User: Here is the target, a DinB family protein from Persicobacter: MKALFEDIFQYHLQFNEMIGQQLKENNLLQGQEMQLYCHLLNAHQIWNARILHQAATPLHQLLDIDACFALNEQNHRETQEILAQRNLEQTIIYDNSTGDLFHHSLREILFHISNHHTHHRGQIAFMLRQQNVQPLPTDYIFYKRAQQSA

Here is the starting nanobody: QVQLQQSGGGLVQAGGSLRLSCAASGRLFSGAIIGWFRQAPGKEREFVGGIKVSRGKTTYADSVRGRFTISRDDAKATVYLQMNSLKPEDTAVYYCATIEEPGVPILGEDGAIWGQGTQVTVSS

In silico complex, binder last:
């Protein structure tokens, strides 16, 4: 299970960088695409901070593109540290904005983070097509195929 | 610093009830998440239930839902675990836990402040 998550989060690191470069190269740093890009990175940092008992960034903060690249790298390092040192079946207890309380395993939370990245990259890819920018292939299988070519 | 002092527990027949207490000392109680966990001999520690003290909202593991209730007494900075309809499989050492840092909205077992534990034994 840990090895699978390590590989999946390596995929997210690389494909988040690819999408960020595409936004930068096409001068799409002021629109909804950039807002979603910041959001997916902020959401990942918030979960890492919760697990590590550290300060979190605001969910809706706007970052410049270089800060986004740095945050992507930081999120990756922190998640890999969590995977190396924590029991995936440990319970995480948290609340929402209305004060409702939930509990999930670390494994379920890591899956949510991964699924959240995929969800928002899909939205960004759709918006790129609307701007007549051909989105790069973002599916996980393309990451795995590229490993076989290396 | 937060310290957790547990009380209650003991031996009870199946179908019986017990109430465990977890008293917090030191820092702010009102912003905390307090979790209850248990560990049977030869088994891993498992989650039982938790409470967000400021709102009184609770969540429970499926194995105890409907039988166990968590409540609080703000004046005593104490949370309670009311255990009803006890079964032999509820036999374990019970622990309460919290996070030292106030305002953290998540309780991960690593880095938590743990109470000393109390034995609950349910005879058949």
């Amino acid at each position: 299970m840990k090895a699978l998550f390590e590989d999946i989060f390596q995929y997210h690191l690389q494909f988040n960088e690819m999408i960020g470069q595409q936004l930068k190269e096409n001068n799409l740093l002021q629109g909804q695409e950039m807002q979603l890009y910041c959001h997916l990175l902020n959401a990942h940092q918030i979960w890492n901070a919760r697990i590590l008992h550290q300060a979190a960034t605001p969910l809706h903060q706007l970052l410049d593109i270089d800060a986004c690249f740095a945050l992507n790298e930081q999120n990756h390092r922190e998640t890999q540290e969590i995977l190396a040192q924590r029991n995936l079946e440990q319970t995480i207890i948290y609340d929402n904005s209305t004060g409702d309380l939930f509990h999930h395993s670390l494994r379920e939370i890591l899956f949510h983070i991964s699924n959240h990245h995929t969800h928002h990259r899909g939205q960004i890819a759709f918006m790129l097509r609307q701007q007549n920018v051909q989105p790069l292939p973002t599916d996980y299988i393309f990451y795995k195929r590229a490993q076989q070519s290396a | 610093q937060v310290q957790l002092q547990q009380s209650g527990g003991g031996l009870v027949q199946a179908g019986g009830s017990l109430r465990l207490s977890c008293a917090a000392s030191g820092r702010l109680f009102s912003g905390a998440i307090i979790g209850w966990f248990r560990q049977a001999p030869g088994k891993e520690r498992e989650f039982v239930g938790g409470i967000k003290v400021s709102r009184g909202k609770t969540t429970y593991a499926d194995s105890v839902r409907g039988r166990f209730t968590i409540s609080r007494d703000d004046a005593k900075a104490t949370v309670y675990l009311q255990m009803n309809s006890l079964k032999p499989e509820d036999t374990a050492v019970y622990y309460c836990a919290t996070i030292e840092e106030p305002g953290v909205p998540i309780l991960g077992e690593d880095g938590a402040i743990w109470g000393q534990g109390t034995q609950v034994t349910v005879s058949s």

Where do they meet?

Model: The site centers on the target's strands T91 to D95 and G99 to H103, flanked by R50, I51, H53, R86, N87 and Q90. Binder I33, F37, F47 and I106 gather around target I93, while binder K52, K57 and D110 form salt bridges with target D95, D100 and R86, respectively. Numbering is sequential along each chain, with no antibody scheme. All structures and binding outcomes here are computed predictions, not measurements.

User: What does I33Y/R55Q/E109A do in the first round?

Model: It is expected to hurt badly, so the starting design remains the baseline. Binder I33 in CDR1 rests against target I93, Y94 and L101, whereas R55 and E109 only graze the target. The variant has no reliable pose. Tyrosine may crowd that hydrophobic patch, but the three mutations cannot be judged separately.

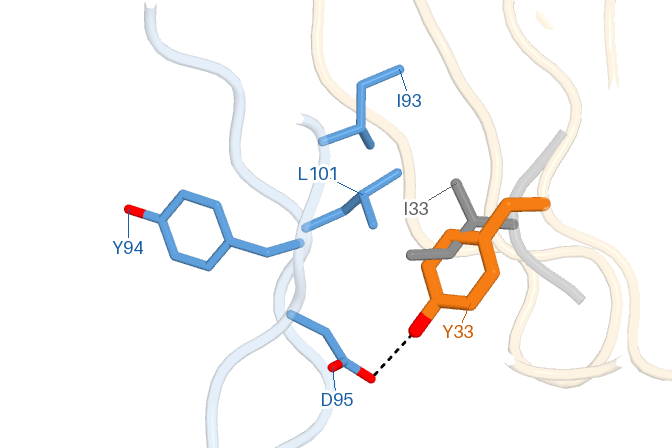
I33Y is shown beside target I93, Y94, D95 and L101, with the old side chain gray, the new one orange and target residues blue. Each close-up shows one of several predicted models, with close polar atoms joined by dashes; the text follows the consensus of the predictions, so the two can differ.

User: What about T58F?

Model: It is computed to be roughly neutral, and the baseline stays. Either side chain at this CDR2 position only brushes target L101. Elsewhere, binder E109 and D110 gain backbone hydrogen bonds to target Q90, while packing on target D100 and by binder I106 on target I93 is lost, so the shifts may cancel.

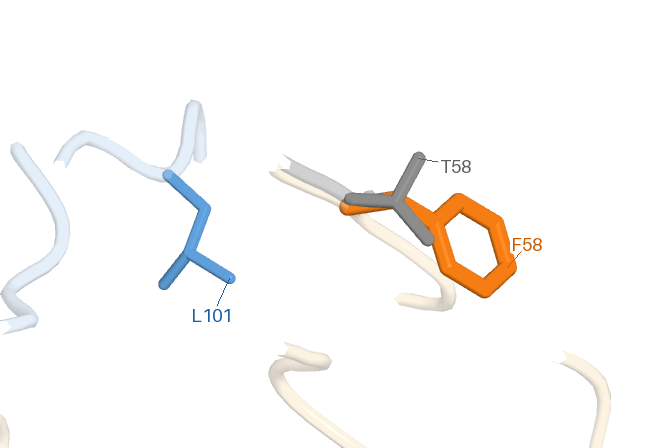
T58F is shown next to target L101.

User: How does I33S/R55W fare?

Model: This pair is computed to be strongly unfavorable. Serine would offer much less hydrophobic surface to target I93, Y94 and L101, and tryptophan adds bulk where binder R55 skims target T98 and G99. Either could be responsible, and no dependable complex emerges to distinguish them.

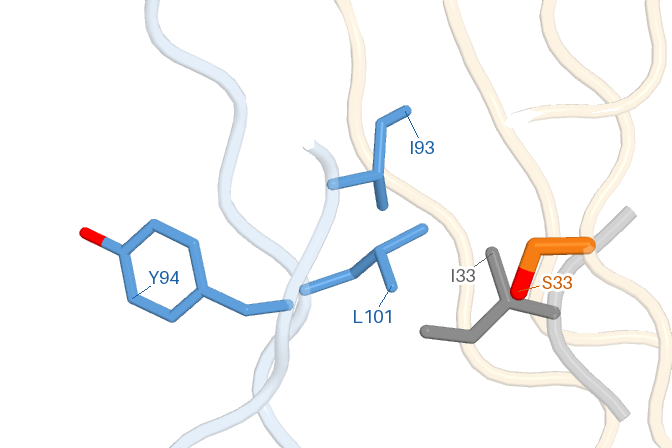
I33S appears with target I93, Y94 and L101.

User: And G35W/K52H?

Model: It is expected to hurt a great deal. Binder G35 lies close to target I93, and K52 pairs with target D95. The variant cannot be placed with confidence, but tryptophan plausibly lacks room, and a mostly neutral histidine would be a poor substitute for lysine's charge.

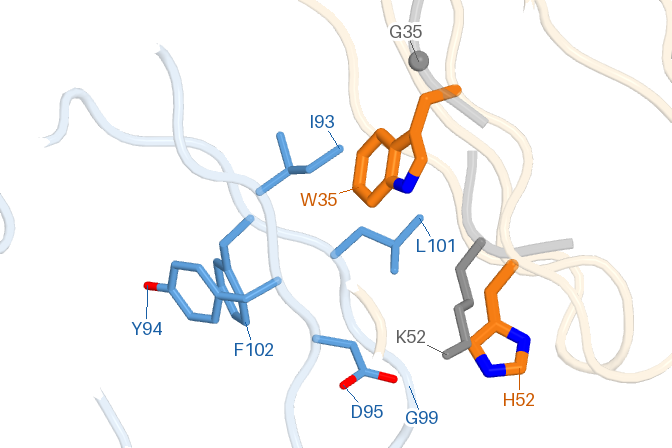
G35W and K52H are drawn among target residues including I93, D95 and L101.

User: What happens with P105E/L107Y in CDR3?

Model: The result is computed to be far less favorable than the baseline. Binder P105 lightly touches target R50 and I93 to D95, and L107 lightly touches T91 to I93. With no trustworthy new pose, these faint contacts do not explain so large a loss.

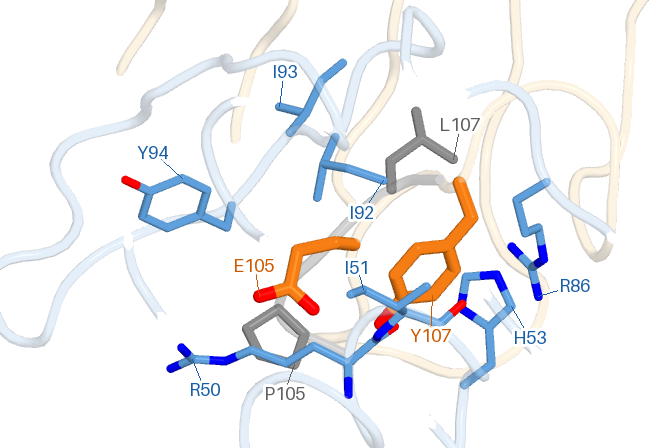
P105E and L107Y are laid onto the earlier pose, near target R50, I51, I92 and I93.

User: What does T58I do?

Model: It is expected to hurt severely, and the model finds no convincing pose. Binder T58 hardly reaches target L101, and the larger phenylalanine is tolerated here, so neither the contacts nor size alone accounts for this.

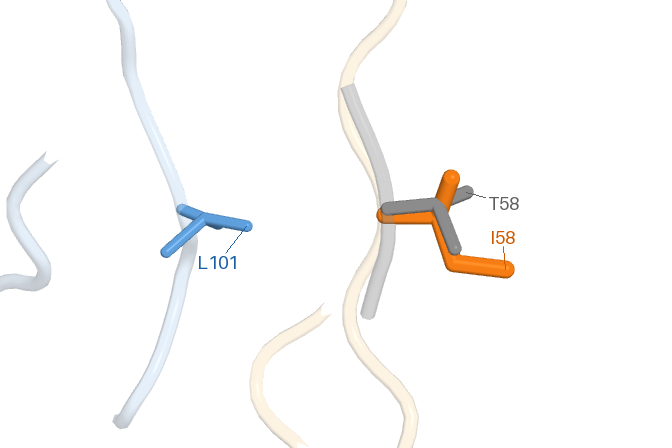
T58I is shown beside target L101.

User: How about I33L/K57E?

Model: That combination is computed to be unfavorable and yields no reliable pose. Binder K57 forms a salt bridge with target D100, which glutamate would probably repel. Leucine also changes the shape presented to target I93, Y94 and L101, so the charge reversal cannot take all the blame.

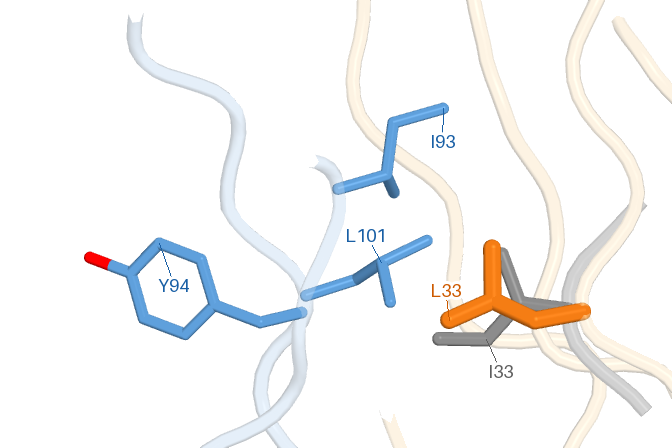
I33L is drawn with target I93, Y94 and L101.

User: And L107F alone?

Model: It is expected to hurt, leaving the starting design as the baseline. Leucine skims target T91, I92 and I93, and phenylalanine does no more with Q90, T91 and I93. Meanwhile, binder K52, K57 and D110 lose packing against their salt-bridge partners. The ring may shift the binder without adding a useful contact.

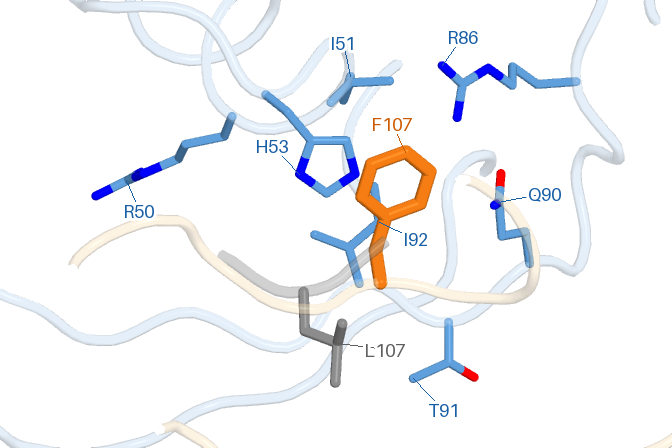
L107F appears among target residues including I51, Q90, T91 and I92.

User: What does I99D do?

Model: This mutation is expected to help, and it enters the baseline. Isoleucine in CDR3 simply rests on target H53, while aspartate keeps that contact and adds a hydrogen bond, suggesting that a polar partner suits the histidine. Binder E109 and D110 also gain backbone hydrogen bonds to target Q90, and E109 bonds to the backbone of target T91, although binder I106 loses its packing on target I93.

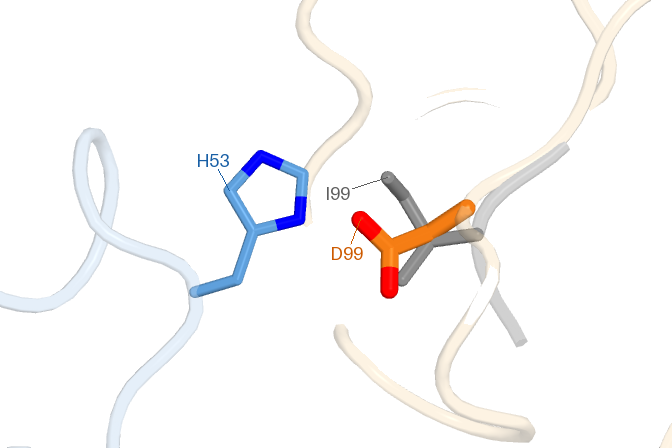
I99D is shown with target H53.

User: What comes of I51F/I106A/D110W?

Model: It is computed to be highly unfavorable, with no credible pose. In the baseline, binder I106 lies against target R50 and I92, and D110 contacts target R86 and hydrogen bonds to Q90. Alanine would shrink the first contact, and tryptophan removes a negative charge beside the arginine. Binder I51 scarcely meets target L101, but its mutation could contribute too.

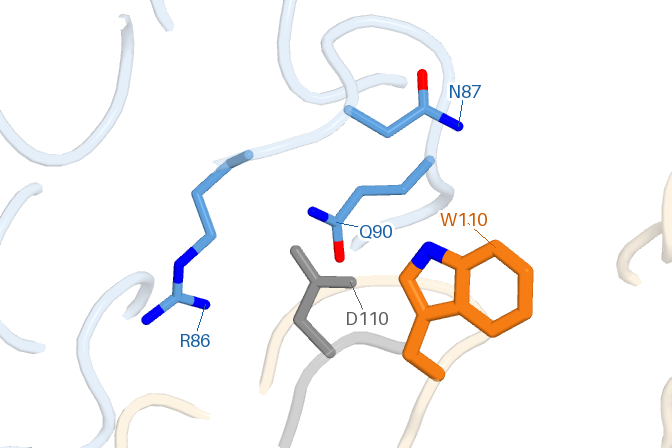
D110W is laid onto the earlier pose beside target R86, N87 and Q90.

User: How does K52R/V104P/P105A turn out?

Model: It is computed to be favorable, and all three mutations join I99D in the baseline. Arginine preserves the salt bridge to target D95. Binder V104 has no steady contact and P105 only faint ones, whereas P104 settles against target R50 and A105 against R50 and Y94.

Binder I106 leaves target R50 and gains packing and a backbone-to-backbone hydrogen bond with I93. Binder R55 reaches target G99, though I33 loses Y94 and L101. Moving the proline may help CDR3 align with the target strand, but no mutation is isolated.

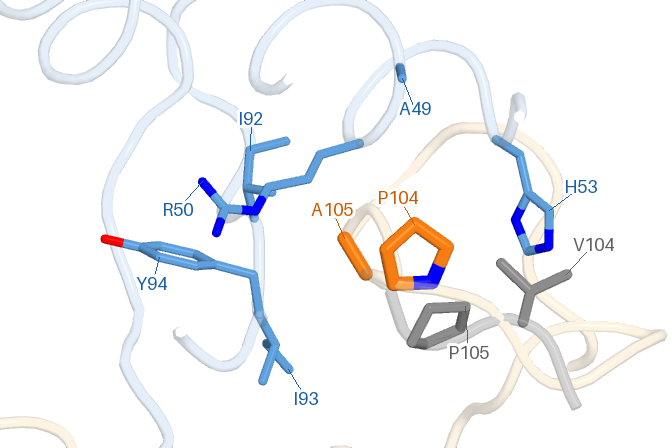
V104P and P105A are shown near target R50, H53 and Y94, with the old binder laid onto the new pose.

User: What about G35D/R52S/G103N?

Model: These mutations are expected to hurt greatly, and the pose becomes uncertain. Serine cannot reproduce binder R52's salt bridge to target D95, and aspartate would put a charge near hydrophobic target I93. Binder G103 only grazes target H53, though its flexibility might matter to the loop.

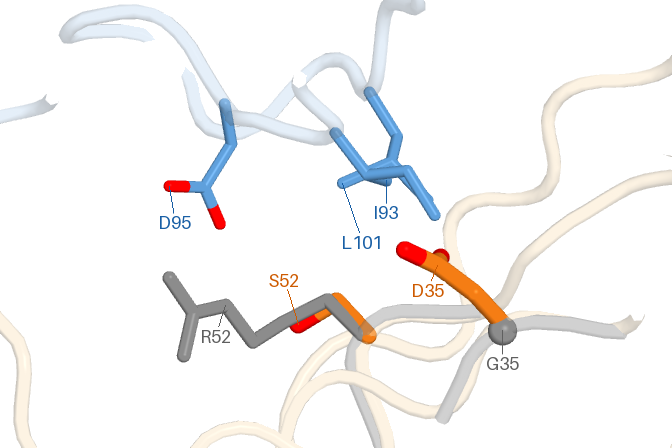
G35D and R52S are laid onto the earlier pose near target I93, D95 and L101.

User: And I106L/G108P?

Model: The pair is expected to help, and both are carried into the baseline. Leucine retains isoleucine's packing and backbone hydrogen bond with target I93. Proline, which has no backbone NH, trades glycine's backbone hydrogen bond with target T91 for packing against it, and may also stiffen the loop. Binder D99 loses its hydrogen bond and packing with target H53, so those contacts appear dispensable here.

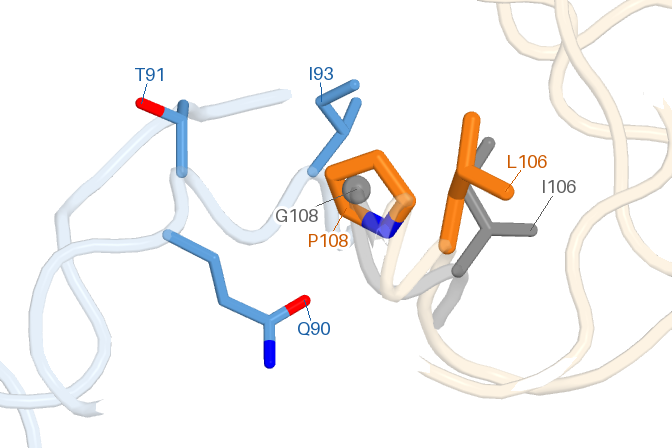
I106L and G108P are drawn with target Q90, T91 and I93.

User: What is the effect of L107Y/P108I?

Model: It is computed to be unfavorable, so the baseline holds. Binder L107 nestles against target I51 and I92. Tyrosine keeps I92, reaches R86, Q90 and the target's own L106, and hydrogen bonds to the backbone of N87, but gives up I51. Isoleucine loses proline's packing on target T91, and binder E109 loses hydrogen bonds to target N87 and Q90. The new contacts apparently do not repay those losses.

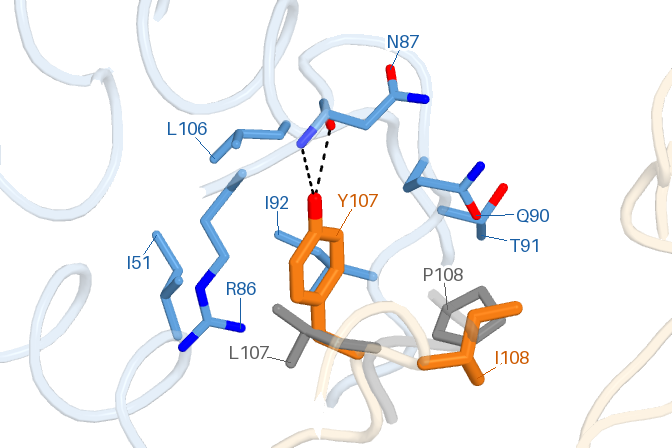
L107Y and P108I appear with target residues including I51, N87, Q90, T91 and I92.

User: How does D99P/L106F/P108G fare?

Model: It is expected to hurt and is not kept. Binder position 99 loses its faint touch on target H53. Phenylalanine keeps the backbone bond to target I93 but not leucine's packing, and glycine loses proline's contact with T91. Although binder L107 gains contacts with target R86 and Q90, hydrogen bonds from A105 to target H53 and from E109 to target N87 disappear, suggesting that the loop sits differently.

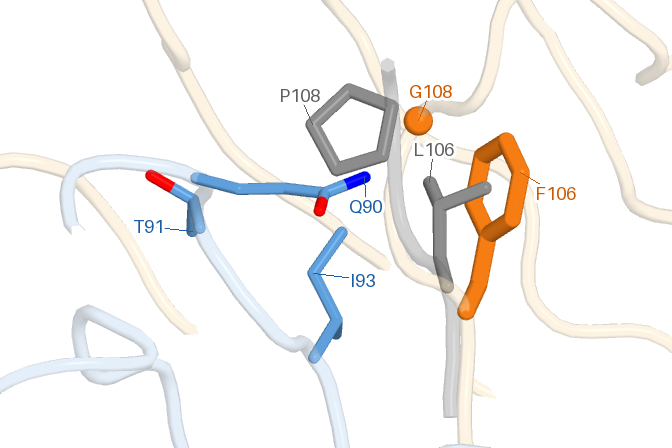
L106F and P108G are shown beside target Q90, T91 and I93.

User: Which design is best overall?

Model: The one carrying K52R/I99D/V104P/P105A/I106L/G108P is computed to be far more favorable than the start, and its interface is predicted with confidence.

Its sequence is: QVQLQQSGGGLVQAGGSLRLSCAASGRLFSGAIIGWFRQAPGKEREFVGGIRVSRGKTTYADSVRGRFTISRDDAKATVYLQMNSLKPEDTAVYYCATDEEPGPALLPEDGAIWGQGTQVTVSS

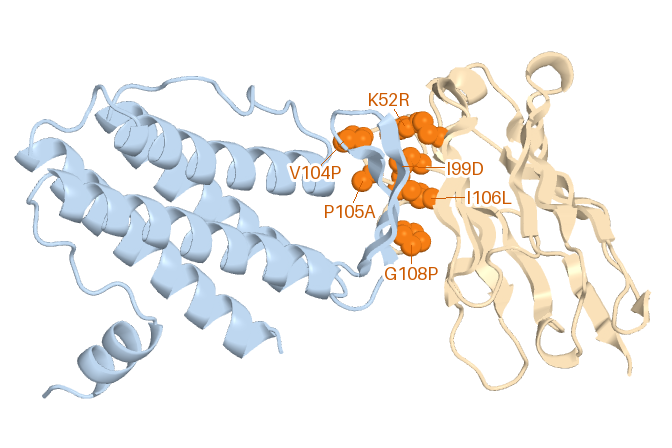
The whole final complex shows the target in pale blue and the binder in pale orange, with side chains that differ from the start as orange spheres.

User: What does this target want from a binder?

Model: The predictions favor hydrophobic cover for target I93, supplied by binder I33, F47 and L106, with complementary charges around it. Those are positive side chains at binder 52 and 57 for target D95 and D100, and a negative one at 110 for target R86. Binder T59 and E109 add hydrogen bonds to target H103 and N87.

In CDR3, they favor compact nonpolar residues: P104 and A105 against target R50, L106 paired with the backbone of I93, L107 against I51 and I92, and P108 on T91.

They disfavor phenylalanine at binder 107 and isoleucine at 58, each tested alone. Replacing I33, enlarging G35, putting tyrosine at 107, giving up P108 or removing the salt-bridge charges also looks best avoided, though that evidence comes only from combined mutations.